The target is the bacterial outer membrane protein assembly factor BamD.

Target sequence: MKKSLISLAFLSSLWMISGCGQKMTEEQLYAQVLDYQGKQQWSELASTYENLVKSFPKSAKADEHLYNLGMVYANNTKEYQKAIDTWKRLLDKYPQSRLVINTKFMIGYCYANDMKVLDKAREAYQQFLAEYPNHELAPSVQWELDHLGQDISEIDLNLGEEQAKN

Starting binder sequence: DLDPALAQLYLRVTRGRPYASDDEASFEQFVARVAEAVSERQAREADDPAVRERLREVFRELNRFLAELRGIDLAQ

Structure prediction before any mutation:
């Protein structure tokens, strides 16, 4: 029966027509993220994350996409100001995100360690401690503030010592 | 509570990017990165089993914490 062959050809044509001129789904864009990440194509990875956030701003994952985009800018493309600006977009657009506190930490971290803009790093860390004094990261933020501008290799970490006190 | 200096060491070494797994191979990669970031004396100390256990505690807690925030499922 020729109906099966016509149906297969028709479905193939519909697939091609449906794909033309339509925006990719969030799942398709995220598949591109994984592909570019695996291939270490950092500029394409960053552009794909930008498309994800632009196309799906109300997604439950949109804050994660912005957070990760900032990480790509800071760690892979080394575009530190773009990383800061991206993380500030997260704070502005998704102020209720679970990532807000980590994002504020990363902004301070990037100023301190990547950009070496120590006055901005100090300001960011002091504000973090004022806003989140009981957060799990607060002791680490205080430690970073106390050692601001020092390379980690220059700091005595006491790796062989017990730190607990009764 | 985690040792704040070791927690910051984790954060500086990983730059806030958790490993996809908390298995032994991932921990060994973390320890190797620590050895590159610290002084030679500290790197030799990091080979001590007791020191490695302190590093493992920090690795386990922060890697899980950051992976959960990023939505990464850690392999068991």
């Amino acid at each position: 029966m020729k109906k099966s062959l016509i149906s297969l050809a028709f479905l193939s044509s519909l697939w091609m027509i449906s794909g033309c001129g339509q925006k990719m789904t969030e799942e398709q864009l995220y598949a591109q993220v994984l592909d570019y990440q695996g291939k270490q194509q950092w500029s394409e990875l960053a552009s794909t994350y930008e498309n994800l956030v632009k196309s799906f701003p109300k997604s439950a994952k949109a804050d994660e996409h912005l957070y990760n985009l900032g990480m790509v800018y800071a760690n892979n493309t080394k575009e530190y100001q773009k990383a800061i600006d991206t993380w500030k977009r997260l704070l502005d657009k998704y102020p209720q995100s679970r990532l807000v506190i980590n994002t504020k930490f990363m902004i301070g971290y990037c100023y301190a360690n990547d950009m070496k803009v120590l006055d901005k790093a100090r300001e960011a860390y002091q504000q973090f401690l004022a806003e989140y004094p009981n957060h799990e990261l607060a002791p680490s933020v205080q430690w970073e503030l106390d050692h601001l501008g020092q390379d980690i290799s220059e700091i005595d970490l006491n790796l062989g010592e017990e730190q607990a006190k009764n | 509570d985690l040792d704040p200096a070791l927690a910051q060491l984790y954060l500086r070494v990983t730059r806030g990017r958790p490993y996809a797994s908390d298995d032994e191979a991932s921990f060994e990669q973390f320890v190797a990165r620590v050895a590159e970031a610290v002084s030679e004396r500290q790197a030799r100390e990091a080979d001590d089993p007791a020191v490695r256990e302190r590093l493992r505690e920090v690795f386990r807690e922060l890697n899980r914490f950051l992976a959960e925030l990023r939505g990464i499922d850690l392999a068991q």

All structures and effects on binding described here are computed predictions, not laboratory measurements.

## Design 1

G16F/L69K replaces binder Gly16, a loop residue grazing target Tyr67, Met71 and Met106, and Leu69, which rests against target Asn102 from helix 4. The pair is predicted to weaken binding, so the starting binder remains the reference. The model cannot place the variant reliably, leaving the cause unclear.

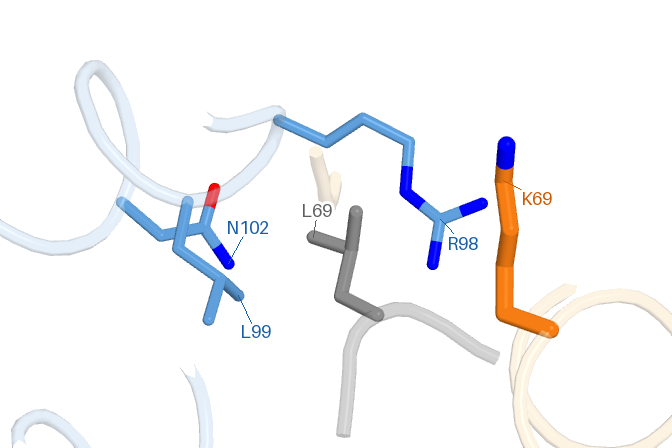
L69K overlaid on the earlier pose, with the old side chain gray, the new one orange, and target Arg98, Leu99 and Asn102 blue. The close-ups each come from a single predicted structure, whose polar contacts are dashed; the text counts only contacts that most of the models share.

## Design 2

Q8G/R41A alters binder Gln8 in helix 1, which lies against target Trp143 and hydrogen-bonds to Glu144, and binder Arg41 in helix 3, which skims target Asp156. The design underperforms in silico and is dropped. No dependable complex emerges, but glycine would forfeit the glutamine's contacts and may loosen the helix.

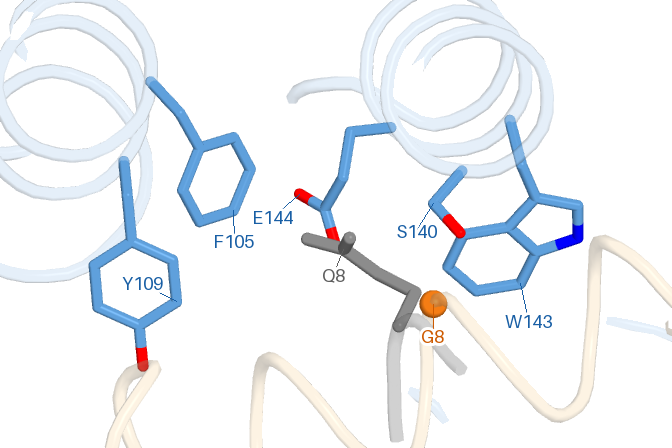
Q8G with target Phe105, Tyr109, Ser140, Trp143 and Glu144.

## Design 3

R17E/L69K changes binder loop residue Arg17, which contacts target Met71, Asn75 and Asn76, and binder Leu69, beside target Asn102. The modelled interaction gets stronger, and this becomes the reference. Glu17 keeps target Met71 and hydrogen-bonds to Asn75, while Lys69 keeps target Asn102 and bonds through its backbone to Arg98. Binder Arg15 gains a bond to the target's Ala74 backbone. A better-seated loop may be responsible, though neither edit is isolated.

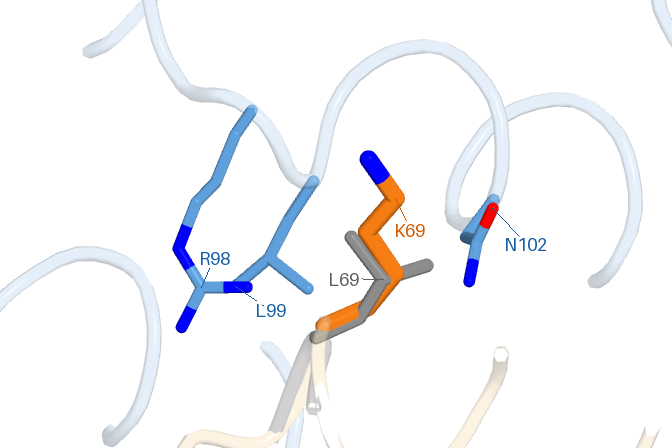
L69K with target Arg98, Leu99 and Asn102.

## Design 4

In Q8H/L9S/R15K, the outgoing Gln8 touches target Phe105, Ser140, Trp143 and Glu144, and binder Leu9 touches target Ile152 and Leu157. Binder Arg15 hydrogen-bonds to target Ala74 and Asn75 and forms a salt bridge with Asp114. This design is far less likely to bind, by the model, and is discarded. Its placement is uncertain; serine probably sacrifices hydrophobic contact, and lysine may not reproduce arginine's hydrogen bonds.

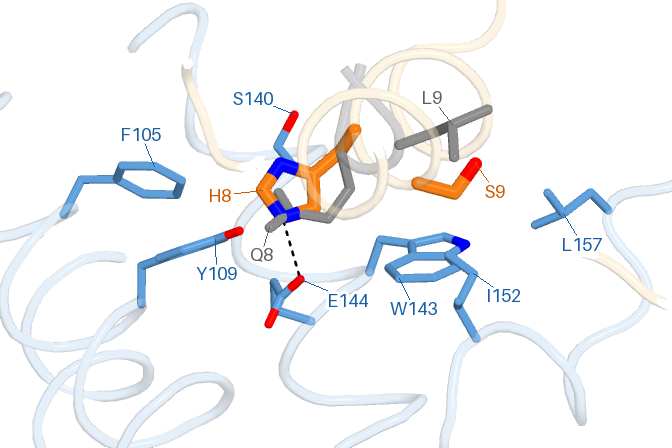
Q8H/L9S with target residues including Trp143, Glu144, Ile152 and Leu157.

## Design 5

R41P/F65Y/K69L edits binder Arg41, now salt-bridged to target Asp156, and two helix 4 residues: Phe65, against target Asn102, Glu136 and Leu137, and Lys69, at target Arg98 and Asn102. The result is predicted to bind far better and becomes the reference. Pro41 makes no lasting contact, and Tyr65 lies along target His135, Glu136 and Leu137. The restored Leu69 keeps the lysine's contacts and adds target Leu99. That hydrophobic pairing plausibly helps, but the three contributions cannot be separated.

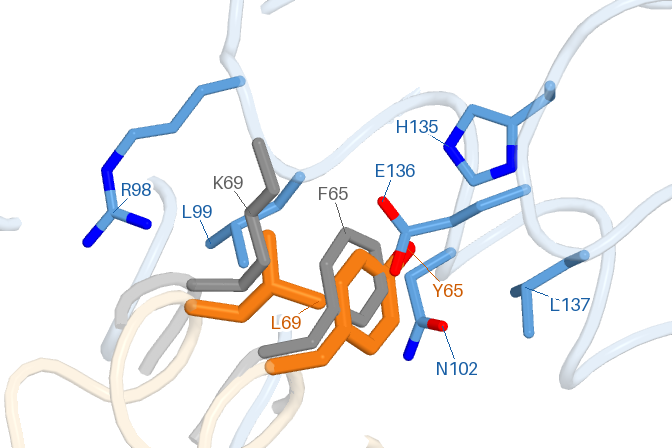
F65Y/K69L with target Arg98, Leu99, Asn102, His135, Glu136 and Leu137.

## Design 6

A25E/R70Q replaces binder Ala25 in helix 2, which has no regular partner, and Arg70 in helix 4, which leans on target Tyr67 and hydrogen-bonds to Asn68. The modelled interaction gets much weaker, and the reference stands. No trustworthy arrangement is found. Shortening Arg70 may cost its contacts, or Glu25 may disturb the binder itself.

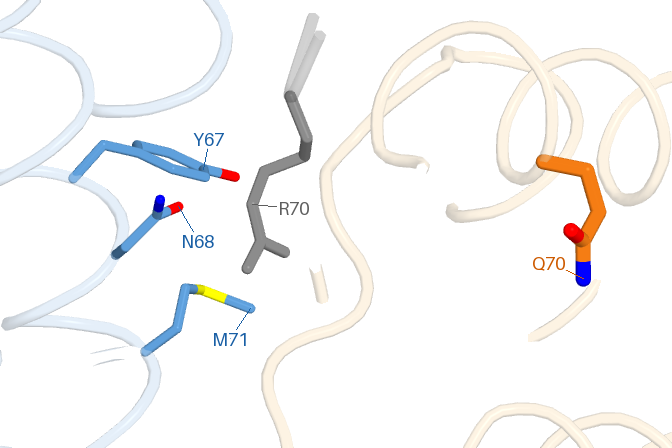
R70Q overlaid on the earlier pose, with target Tyr67, Asn68 and Met71.

## Design 7

L11V/R15G/R70Q changes binder Leu11 in helix 1 (against target Phe105), Arg15 (bonded to target Ala74, Asn75 and Asp114) and Arg70 (at target Tyr67 and Asn68). The design greatly underperforms in silico and is set aside. The binder shifts: Val11 and Gly15 hold no stable contacts, and Gln70 bonds to target Glu136 instead. Removing both arginines may release the anchors that orient the binder.

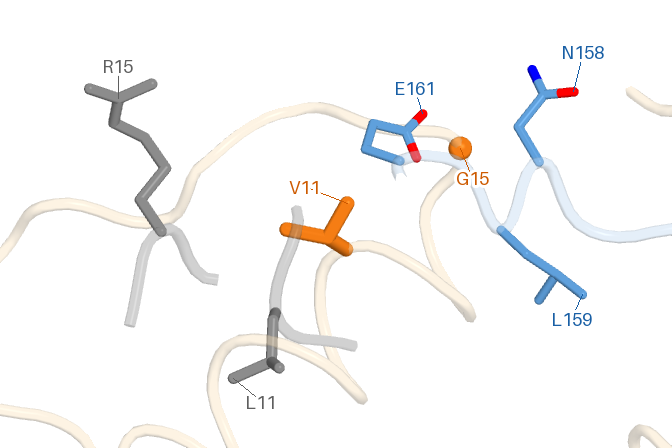
L11V/R15G, with the earlier binder overlaid on the new pose beside target Asn158, Leu159 and Glu161.

## Design 8

R15G/E45R replaces binder Arg15, with its bonds to target Ala74, Asn75 and Asp114, and binder Glu45 in helix 3, hydrogen-bonded to the target's Gly160 backbone. The edits are predicted to weaken binding and are not kept. Gly15 retains only a backbone bond to target Asn75, and Arg45 merely brushes target Leu159 and Glu161. Losing the Arg15 salt bridge and side-chain hydrogen bonds is a likely cause.

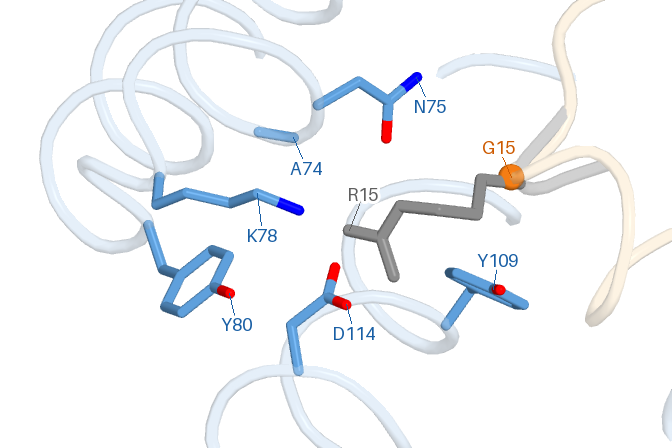
R15G with target Ala74, Asn75, Lys78, Tyr80, Tyr109 and Asp114.

## Design 9

E45R/A46L/R70Q alters binder Glu45 (bonded to target Gly160), its unengaged neighbour Ala46, and Arg70 (at target Tyr67 and Asn68). Predicted binding is essentially unchanged, and the reference stays. Arg45 runs along target Leu159 to Glu162, hydrogen-bonding to the backbone, and Leu46 grazes target Leu159. Gln70 keeps target Tyr67 but loses Asn68. Gains on helix 3 may offset that loss.

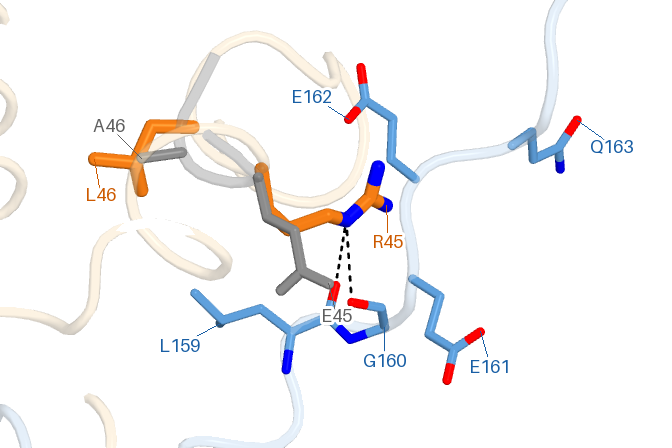
E45R/A46L with target Leu159 through Gln163.

## Design 10

D1P/L11V/A46L replaces binder Asp1 and Ala46, neither in consistent contact, and Leu11, which touches target Phe105. The design outperforms the reference in silico and takes its place. Val11 meets both target Phe105 and Tyr109, Leu46 lightly touches target Leu159, and Pro1 stays free. Binder Leu69 and Arg70 gain target Tyr67 and Met71, respectively, while some contacts elsewhere lapse. Valine may suit the aromatic patch, which suggests it was not the main liability in design 7, but no edit earns sole credit.

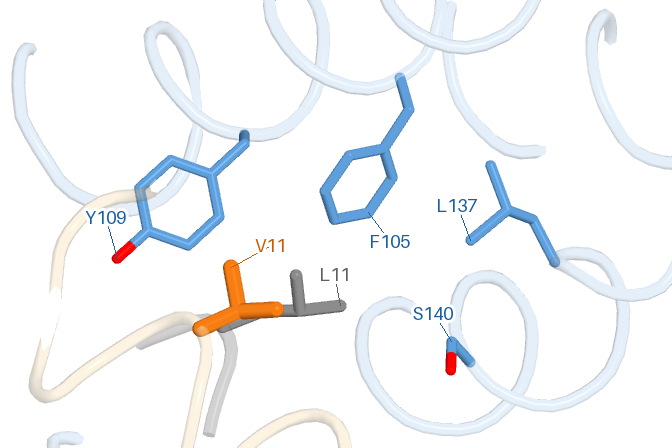
L11V with target Phe105, Tyr109, Leu137 and Ser140.

## Design 11

A7T/G71F changes binder Ala7 in helix 1 and loop residue Gly71, in marginal contact with target Ser140 and Glu64, respectively. The variant is predicted to bind worse and is dropped. Thr7 remains marginal, while Phe71 settles against target Arg98. These contacts do not explain the decline; the loop may need glycine's flexibility.

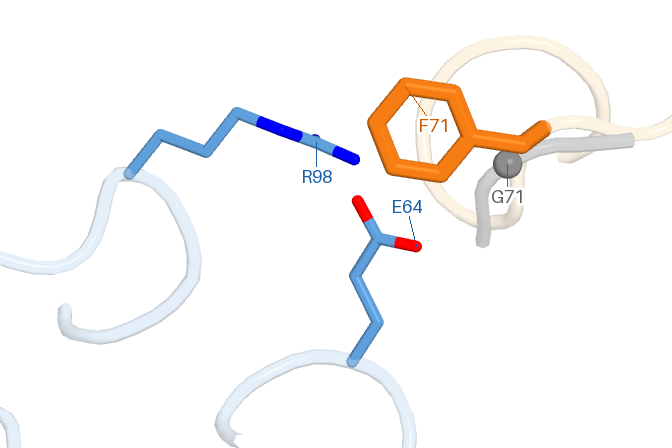
G71F with target Glu64 and Arg98.

## Design 12

V11A/E68R edits binder Val11, against target Phe105 and Tyr109, and Glu68 in helix 4, whose backbone bonds to target Arg98. The modelled interaction gets weaker, so the reference holds. Ala11 keeps target Phe105 but meets Tyr109 only through a backbone bond, and Arg68 loses the bond to target Arg98. Reduced hydrophobic coverage and repulsion between the arginines could both contribute.

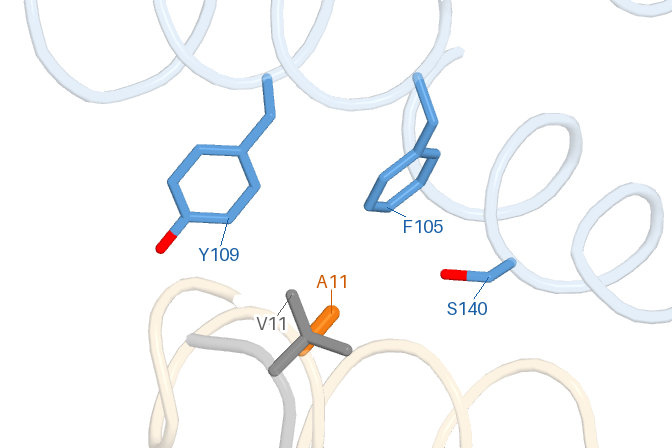
V11A with target Phe105, Tyr109 and Ser140.

## Design 13

A25E/E45R/R70Q replaces binder Ala25 (without a regular partner), Glu45 (bonded to target Gly160) and Arg70 (across target Tyr67, Asn68 and Met71). By the model, this design is less likely to bind, and it is not retained. Arg45 bonds to the target backbone at Leu159 and Gly160, but binder Arg54 loses its own Leu159 bond. Gln70 keeps target Tyr67 and a backbone bond to Asn68 while losing Met71. Glutamine probably covers this patch less fully, although Glu25 may share responsibility.

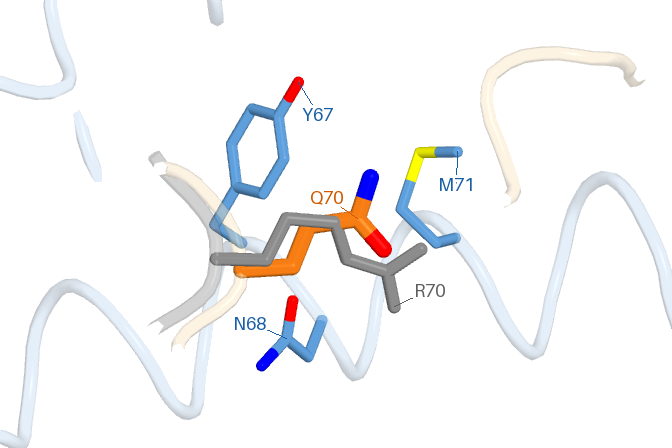
R70Q with target Tyr67, Asn68 and Met71.

## Design 14

D3S/A5R/Y65I alters binder Asp3 (grazing target Gln163), Ala5 in helix 1 (against target Trp143) and Tyr65 (now only skimming target Asn102, Glu136 and Leu137). The edits are predicted to weaken binding sharply and are discarded. Ser3 stays peripheral, Ile65 touches target Glu136, and Arg5 adds bonds to the target backbone and a salt bridge to Glu161. Binder Gln8, Arg15 and Arg54 lose hydrogen bonds. Accommodating Arg5 may disturb the interface, but the contacts do not explain so large a drop.

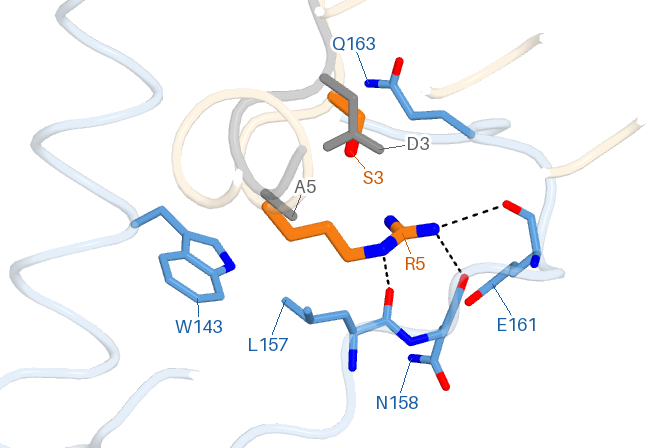
D3S/A5R with target Trp143, Leu157, Asn158, Glu161 and Gln163.

## Design 15

Q8E/L9Y/E68D changes binder Gln8 (on target Trp143 and bonded to Ser140 and Glu144), Leu9 (against target Ile152 and Leu157) and Glu68 (bonded to target Arg98). The design is predicted to bind far worse and is not kept. With no reliable complex, reasons are tentative: Glu8 may repel target Glu144, and Tyr9 may be too bulky.

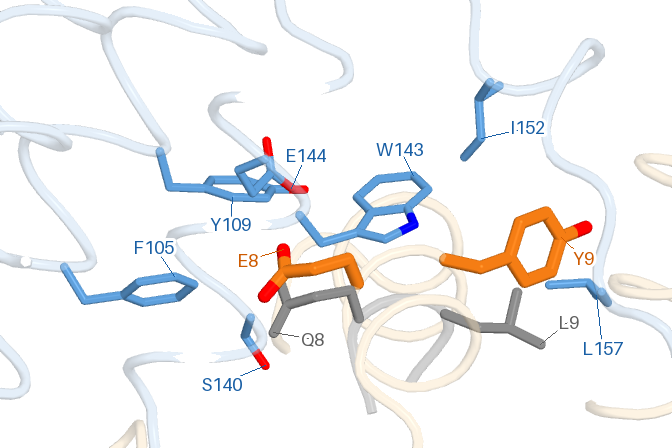
Q8E/L9Y with target residues including Ser140, Glu144, Ile152 and Leu157.

## Final design and target preferences

Design 10 is the best overall. It carries D1P/L11V/R17E/R41P/A46L/F65Y and is predicted to bind far better than the starting binder.

Final sequence: PLDPALAQLYVRVTRGEPYASDDEASFEQFVARVAEAVSEPQARELDDPAVRERLREVFRELNRYLAELRGIDLAQ

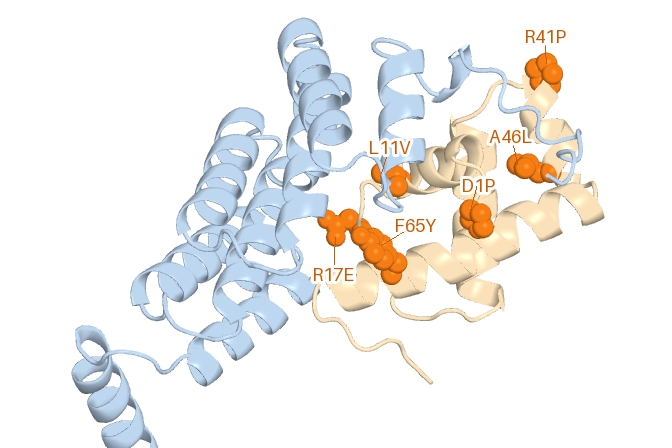
The final complex, with the target pale blue, the binder pale orange, and side chains that differ from the start as orange spheres.

In binder helix 1, the predictions favor neutral, polar Gln8 at target Ser140 and Glu144, aliphatic Leu9 at target Ile152 and Leu157, and compact, hydrophobic Val11 at target Phe105 and Tyr109. Binder Arg12, never edited, pairs with target Glu144. In the following loop, they favor Arg15 for target Asn75 and Asp114, with binder Glu17 also bonding to Asn75.

In helix 4, they favor hydrophobic Leu69 beside target Leu99 and the long Arg70 across target Tyr67, Asn68 and Met71. Binder Gln42, Glu45 and Arg54 supply hydrogen bonds to the backbone of the target's C-terminal loop.

Because edits always come in groups, cautions about single positions are inferences. The predictions disfavor designs that replace binder Gln8, Leu9 or Arg15, shrink position 11 to alanine, enlarge Ala5 or Gly71, or change Glu68, and usually those that shorten Arg70. Added contacts alone do not ensure stronger predicted binding.